# Editing a nanobody against S-adenosylmethionine decarboxylase

Covering a charged protein surface means displacing water that already suits it well. The site considered here, on S-adenosylmethionine decarboxylase from Actinomycetota, lies mostly in loops and helices, with glutamates and an arginine among nonpolar side chains. A binder has to bury the nonpolar parts without leaving polar groups short of partners.

Target sequence, possibly one domain of the enzyme: MRDLAPEIHRQRLVIEGVPEAPITDTQIRDYLAKLSEVLDMTALVDPVTNLSSRFGWAGWIHWETSGAHFYAWERPRLFFSVDIYTCKPFSAADAVAFTREFFGADPVEYGEF

Starting nanobody: EVQLVESGGGLVQTGGSLRLSCTASGSISSFDFMGWYRQVPGTQYELVAGINSDGRTLYEDSVKGRFTISRDNAKNTLYLQMNSLKPEDTGMYYCAGQGPGARRPSWGQGTQVTVSS

Modelled complex:
């Protein structure tokens, strides 16, 4: 992929895992707020959550430097995925460790892009 | 801390039925979610059936239509009615409950279900 703007930092991290129980909207809001603190991001909105009766809860937060999208599946299986995209450097290791501990998730997989 | 104890497991032939019970030492109405999980040795736990505090249920696709989760708050008991059992249903079955703000569920000790062909 050609880098169209080498002077603009772009960092992407996807974290996925299997939680022990269905993830609630309250947990997503608390997670996104605390993730902002862990990564030293300035939140521009309170976390937003919505329920799909087909799949489960979703949540989103907008940071000054981009944001995070969180999806929790109850069906077809317990699963979560969070996409973090920023123009500010952050520790992927801190994000992964925090996410694993917060949800008590096992296994946890992640990838940077 | 609420303790959970499972019972009703056993050996059953293909096509048979079992009813699992999970009795709590305290009120189950305090849980946001209760569920039955199973584990085949060497595998991850999987949620088989669950019930939220608002009564909404969820089932693994492979058990939908055969298993029914229910609860009796007065008896502090969660049930799993298992019909049309298959050898693939063999495993250790665990009851679990998650309270408001809890980071992790409380787990029972498990009850073995073995389905012979």
């Amino acid at each position: 992929m050609r880098d169209l703007a080498p002077e603009i930092h772009r960092q992407r991290l996807v974290i996925e895992g299997v939680p022990e129980a269905p993830i609630t909207d309250t947990q997503i809001r608390d997670y996104l707020a605390k993730l902002s603190e862990v990564l030293d991001m300035t939140a521009l909105v309170d976390p937003v959550t919505n329920l799909s009766s087909r799949f489960g809860w979703a949540g989103w937060i907008h940071w000054e430097t981009s944001g995070a999208h969180f999806y929790a599946w109850e069906r077809p299986r317990l699963f979560f995925s969070v996409d973090i995209y920023t123009c500010k450097p952050f520790s992927a290791a801190d994000a992964v460790a925090f996410t694993r501990e917060f949800f008590g998730a096992d296994p946890v997989e992640y990838g940077e892009f | 801390e609420v303790q959970l104890v499972e019972s009703g497991g056993g050996l059953v032939q293909t096509g048979g039925s079992l009813r699992l019970s999970c009795t709590a030492s305290g009120s189950i109405s305090s849980f946001d979610f209760m569920g039955w999980y199973r584990q085949v040795p060497g595998t991850q736990y999987e949620l088989v059936a669950g019930i939220n505090s608002d009564g909404r249920t969820l089932y693994e696709d492979s058990v939908k239509g055969r298993f029914t989760i229910s609860r009796d708050n007065a008896k502090n008991t969660l049930y799993l009615q298992m019909n049309s059992l298959k050898p693939e249903d063999t495993g250790m079955y665990y009851c679990a409950g998650q309270g408001p703000g809890a980071r992790r569920p409380s787990w029972g000790q498990g009850t073995q279900v073995t389905v012979s062909s």

Numbering runs sequentially along each chain and follows no antibody scheme. CDR1, CDR2 and CDR3 are the nanobody's variable loops. Each trial edits the baseline, meaning the best design so far. All structures and binding effects here are computed estimates that experiments would need to confirm.

## Trial 1: Phe33→Trp/Leu58→Met

These edits enlarge a CDR1 ring and make a CDR2 side chain more flexible. The starting nanobody cannot be placed reliably on the target, so the old contacts are unknown.

The predicted call on the pair: worse. The variant's placement is also uncertain, and the two effects cannot be separated. Neither edit is kept.

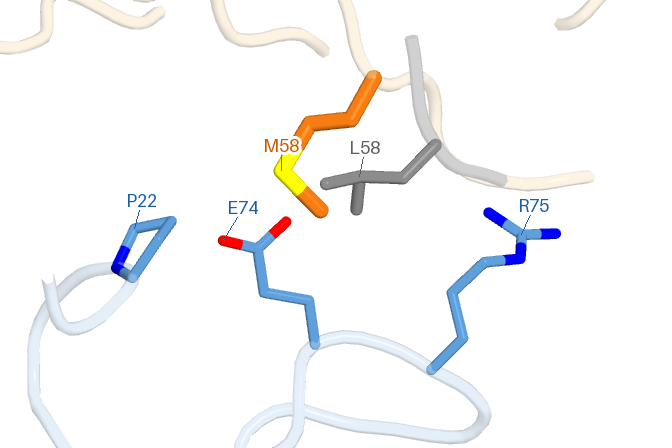
Leu58→Met near target Pro22, Glu74 and Arg75, with the old side chain gray, the new one orange and target residues blue. Dashes in these pictures mark polar contacts in a single prediction; the discussion ignores those that don't recur across predictions.

## Trial 2: Phe33→Leu

The binder's Phe33, its partners still unknown, trades its ring for a smaller, branched hydrocarbon.

In the model, this variant's engagement with the target likely fades. No dependable contacts emerge to explain why, and the baseline stands.

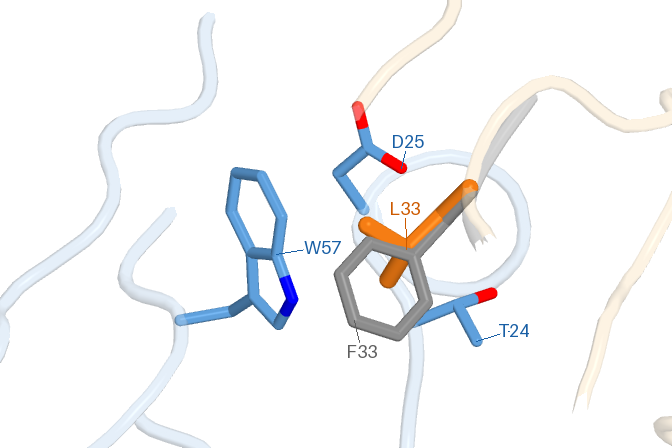
Phe33→Leu near target Thr24, Asp25 and Trp57, with the old binder laid onto the new pose.

## Trial 3: Phe33→Trp

Tryptophan now replaces the binder's Phe33 alone, again with no known contacts to go on.

Following this edit, the target is predicted to be bound worse than by the baseline. The geometry remains unresolved, but losses with both smaller and larger residues suggest a position sensitive to shape. Phe33 stays.

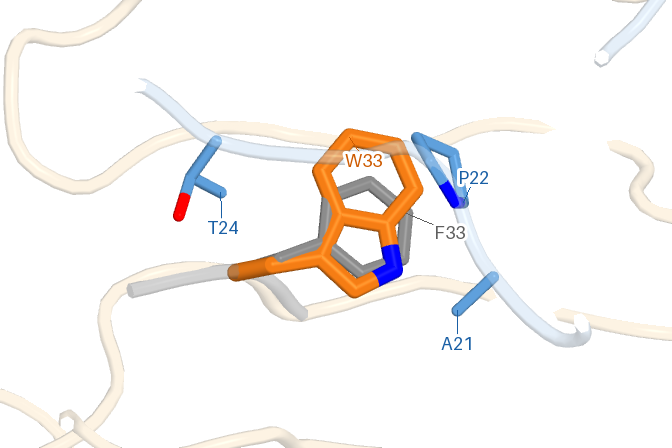
Phe33→Trp near target Ala21, Pro22 and Thr24, with the old binder laid onto the new pose.

## Trial 4: Arg103→Asn

In CDR3, a long, positive side chain with no established partner becomes a short, neutral amide.

The computed call on Arg103→Asn: better. The complex now takes a credible shape, with the binder's Asn103 hydrogen bonding to the backbone of target Glu101. A compact residue may fit beside this helix more easily than arginine does. The variant becomes the baseline.

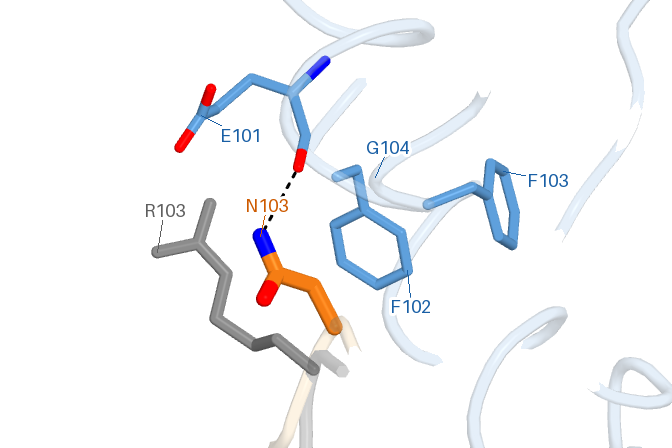
Arg103→Asn beside target Glu101, Phe102, Phe103 and Gly104.

## Trial 5: Phe33→Tyr

In the new baseline, the binder's Phe33 rests against target Ala21 and Pro22. Tyrosine adds a hydroxyl to that ring.

The variant's predicted engagement fades sharply, and it no longer has a reliable placement. Burying a hydroxyl against nonpolar residues may cost hydration without offering a hydrogen bond in return. The edit is dropped.

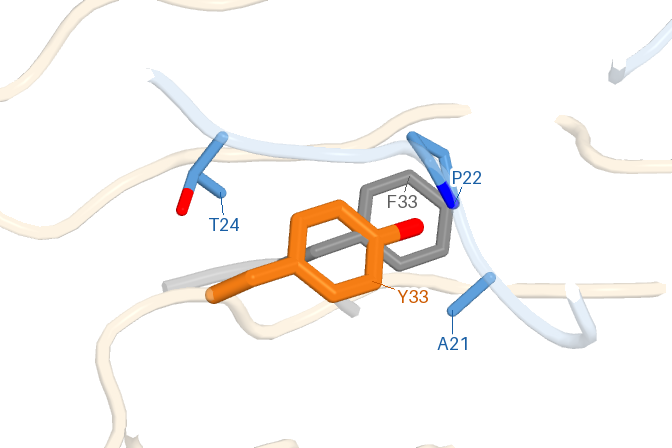
Phe33→Tyr beside target Ala21, Pro22 and Thr24.

## Trial 6: Asn52→Phe

Asn52 in CDR2 only grazes target Glu74. The edit replaces its amide with an aromatic ring.

Following Asn52→Phe, the target is expected to be bound better than by the baseline. The ring lies against target Pro22, although the binder's Arg56 loses contact with target Leu51. Aromatic faces pair well with proline rings, which probably outweighs that loss. Phe52 is carried forward.

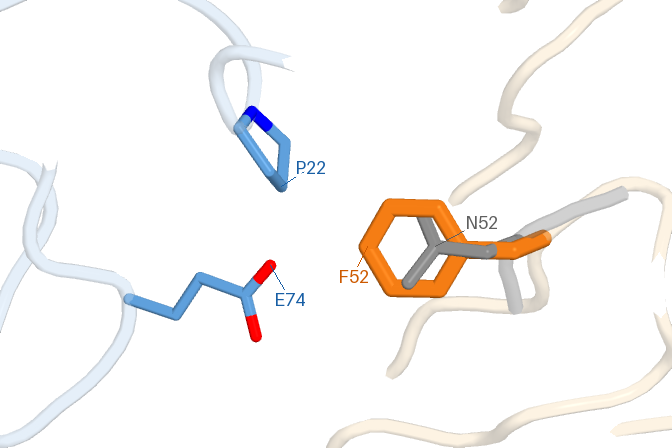
Asn52→Phe with target Pro22 and Glu74.

## Trial 7: Arg104→Gly

The binder's Arg104, in CDR3, forms a salt bridge with target Glu20. It also leans on target Gly104 and hydrogen bonds to that residue's backbone. The edit removes the side chain altogether.

The predicted call: worse. The new glycine merely brushes Glu20, and the binder's Asn103 loses its bond to target Glu101. Arginine probably both complements the charge and steadies the loop, so it stays.

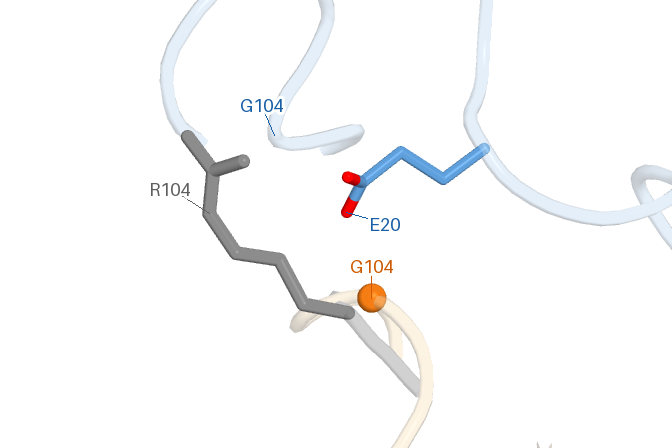
Binder Arg104→Gly beside target Glu20 and Gly104.

## Trial 8: Arg56→Lys/Pro105→Lys

Arg56 in CDR2 makes a salt bridge with target Glu74, while Pro105 in CDR3 sits against target Glu20. Both become lysine.

Modelled engagement falls steeply, leaving no trustworthy arrangement to inspect. Lysine may reproduce arginine's bonding geometry poorly, or losing proline may loosen CDR3, but neither effect is isolated. Both edits are discarded.

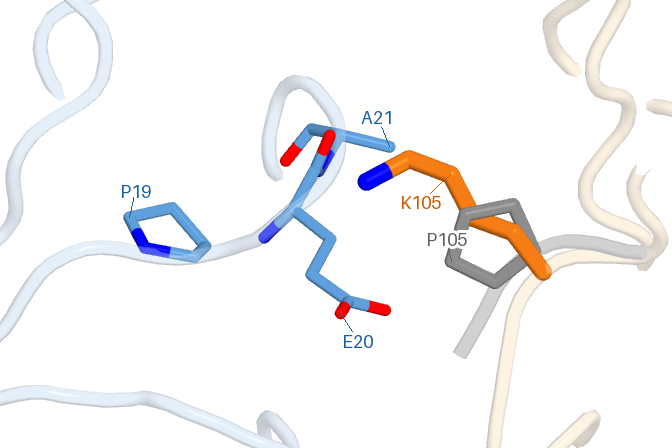
Pro105→Lys near target Pro19, Glu20 and Ala21, with the variant laid onto the earlier design's pose.

## Trial 9: Gln98→Arg/Asn103→Arg

In CDR3, Gln98 touches target Ala21, and Asn103 bonds to the backbone of target Glu101. Both become arginine.

Following these edits, the target is predicted to be bound about as well as by the baseline. Arg98 hydrogen bonds to target Gln27 and the backbone of target Pro22. Arg103 meets target Phe102 and bonds to Gln27 through its own backbone, but the Glu101 bond is gone. A gain at one position may cancel a cost at the other. The baseline is unchanged.

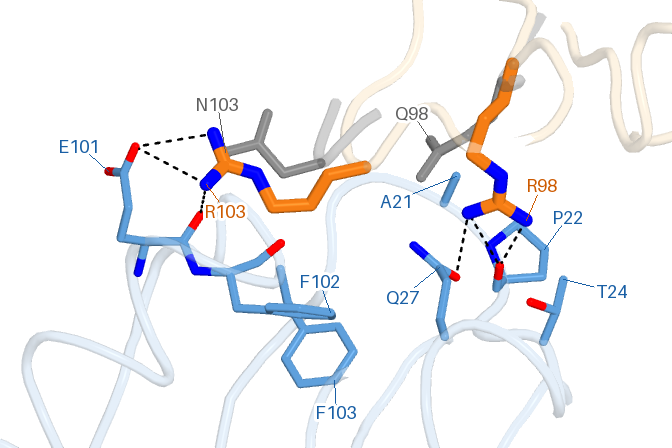
Gln98→Arg/Asn103→Arg among target Ala21, Pro22, Gln27, Glu101 and Phe102.

## Trial 10: Asn103→Asp/Arg104→Gln

The binder's Asn103 holds the backbone of target Glu101, and its Arg104 engages target Glu20 and Gly104. The edits add a negative charge and remove a positive one.

This variant's engagement likely fades greatly, according to the prediction, and its contacts cannot be assigned. A more negative loop plausibly suits the nearby glutamates poorly, though each edit's share is unknown. Neither is kept.

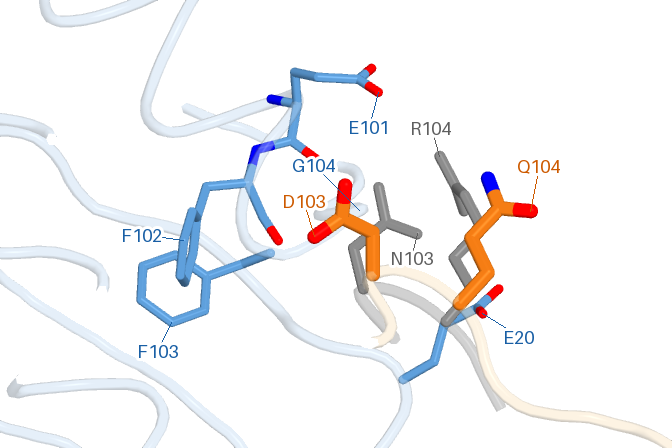
Asn103→Asp/Arg104→Gln near target Glu20, Glu101 and Gly104, with the variant laid onto the earlier design's pose.

## Trial 11: Phe52→Ile/Gln98→Phe

The binder's Phe52 covers target Pro22, and its Gln98 touches target Ala21. The edits take a ring from CDR2 and add one to CDR3.

With this pair, the target is expected to be bound far worse than by the baseline. No convincing complex forms in the model. Isoleucine may cover proline less well, or a ring may crowd position 98. The baseline keeps both original residues.

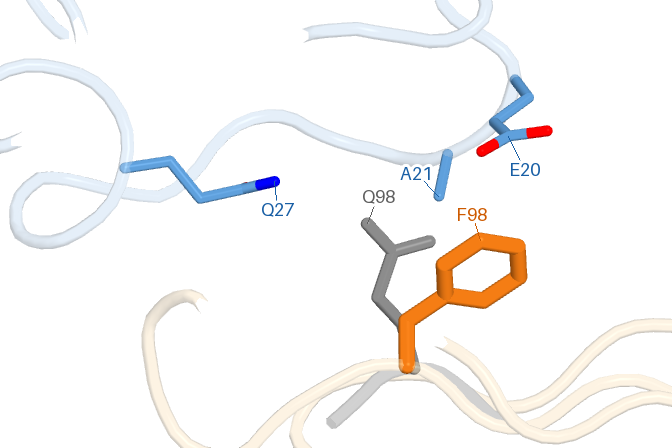
Gln98→Phe near target Glu20, Ala21 and Gln27.

## Trial 12: Phe33→Tyr/Leu58→Tyr

Tyrosine replaces both the binder's Phe33, which contacts target Ala21 and Pro22, and its Leu58, which lies against target Glu74.

The computed call: far worse. The variant's position on the target is uncertain. Phe33→Tyr alone is very costly in trial 5 and could suffice here, so little can be inferred about Tyr58. Both edits are dropped.

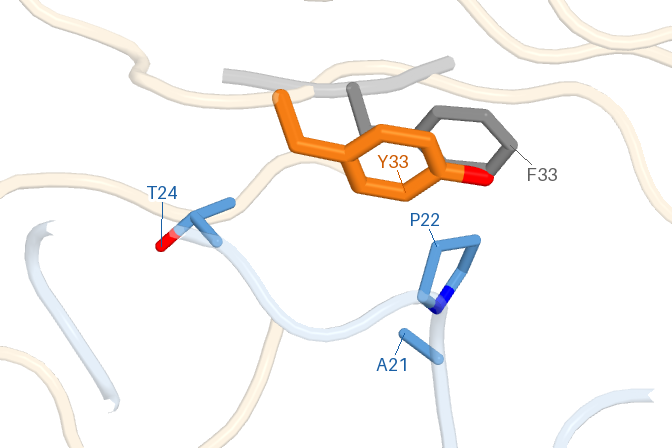
Phe33→Tyr with target Ala21, Pro22 and Thr24.

## Trial 13: Gln98→Arg/Asn103→Ser

The binder's Gln98, against target Ala21, again becomes arginine. Its Asn103, bonded to the backbone of target Glu101, shrinks to serine.

The variant's engagement is predicted to intensify. Arg98 again hydrogen bonds to target Gln27 and the Pro22 backbone, while Ser103 only skims target residues 101 to 104. The binder's framework residue Trp107 gains a hydrogen bond to target Glu20.

This variant differs from that of trial 9 only at position 103, so serine appears preferable to arginine there despite touching less. A small residue may let the loop benefit from Arg98 without crowding. Both edits enter the baseline.

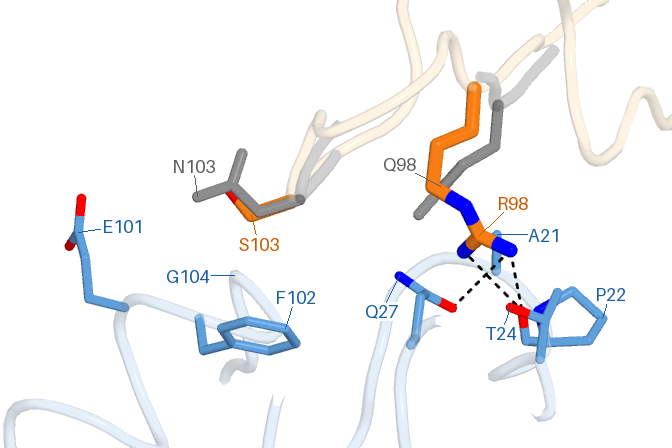
Gln98→Arg/Asn103→Ser among target Ala21, Pro22, Gln27, Glu101 and Phe102.

## Trial 14: Leu58→Arg/Ser103→Leu

The binder's Leu58, against target Glu74, becomes positively charged. Its Ser103, in light contact with target residues 101 to 104, becomes larger and nonpolar.

Following these edits, predicted binding is far weaker than the baseline's. Arg58 reaches target Leu78, Leu103 meets target Phe102, and the binder's Arg98 settles against target Gln27. However, the binder's Arg104 loses its bond to the backbone of target Gly104. Either edit may shift the interface enough to outweigh the new packing, and neither is kept.

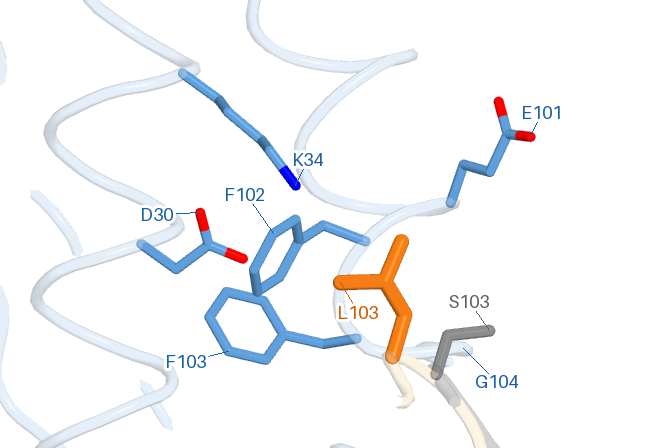
Ser103→Leu near target Asp30, Lys34, Glu101 and Phe102.

## Trial 15: Asp32→Asn

Asp32 in CDR1 makes only glancing contact with target Thr24. Asparagine preserves its size and removes its charge.

The modelled engagement of this variant drops sharply. Asn32 has no consistent partner. The backbone of the binder's Ser103 gains a bond to target Gln27, but its Leu47 leaves target Pro22, its Arg104 loses the bond to target Gly104, and its Lys64 moves away from the like-charged target Arg75. Local contacts do not explain so large a loss, though these scattered changes suggest a shift of the whole nanobody. Asp32 stays.

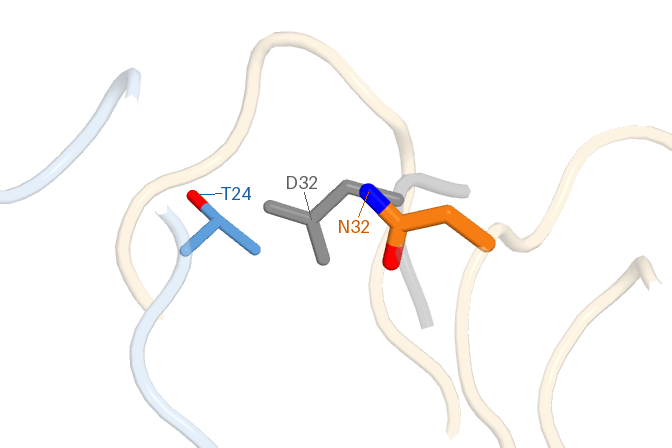
Asp32→Asn near target Thr24.

## Trial 16: Arg104→Glu

This edit reverses the charge of the binder's Arg104, which pairs with target Glu20 and bonds to the backbone of target Gly104.

The predicted call: far worse. The new glutamate still touches Gly104 but places a negative charge near Glu20, and the binder's Trp107 loses its bond to that residue. Repulsion in place of attraction probably explains why the loss is larger than with glycine. The edit is discarded.

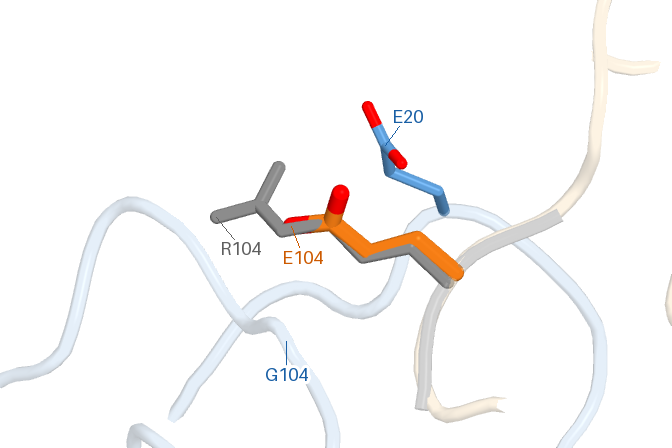
Binder Arg104→Glu beside target Glu20 and Gly104.

## The final design: Asn52→Phe/Gln98→Arg/Arg103→Ser

The best design is the baseline from trial 13. It is predicted to bind far better than the starting nanobody, with a confidently modelled interface.

Final sequence: EVQLVESGGGLVQTGGSLRLSCTASGSISSFDFMGWYRQVPGTQYELVAGIFSDGRTLYEDSVKGRFTISRDNAKNTLYLQMNSLKPEDTGMYYCAGRGPGASRPSWGQGTQVTVSS

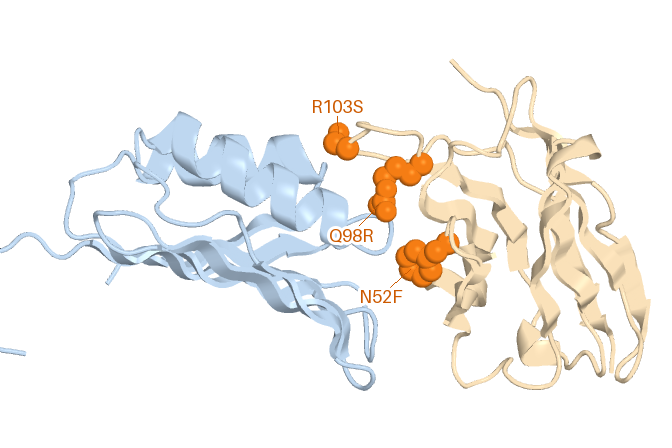
The whole final complex, with the target pale blue, the binder pale orange and the edited Phe52, Arg98 and Ser103 side chains as orange spheres.

## What this target wants from a binder

The predictions favor nonpolar cover for target Ala21 and Pro22, supplied by the binder's Phe33, with Leu47 and Phe52 joining it at the proline. Phenylalanine outperforms leucine, tryptophan and tyrosine at position 33, and asparagine at 52.

Around target Glu20, they favor a positive hydrogen bond donor at binder position 104, supported by Pro105 packing, a hydrogen bond from Trp107 and another from Tyr37 to the target backbone. A long donor at binder position 98 does well when paired with a small, neutral residue at 103.

On the other flank, the binder's Arg56 and Asp61 form salt bridges with target Glu74 and Arg75 respectively, while its Leu58 adds packing and its Tyr59 a backbone hydrogen bond. None of these is tested alone.

The predictions argue against removing or reversing the charge of the binder's Arg104, adding a hydroxyl to its Phe33, or swapping its Asp32 for asparagine, however little that residue seems to touch. More tentatively, they disfavor bulk or negative charge at binder position 103.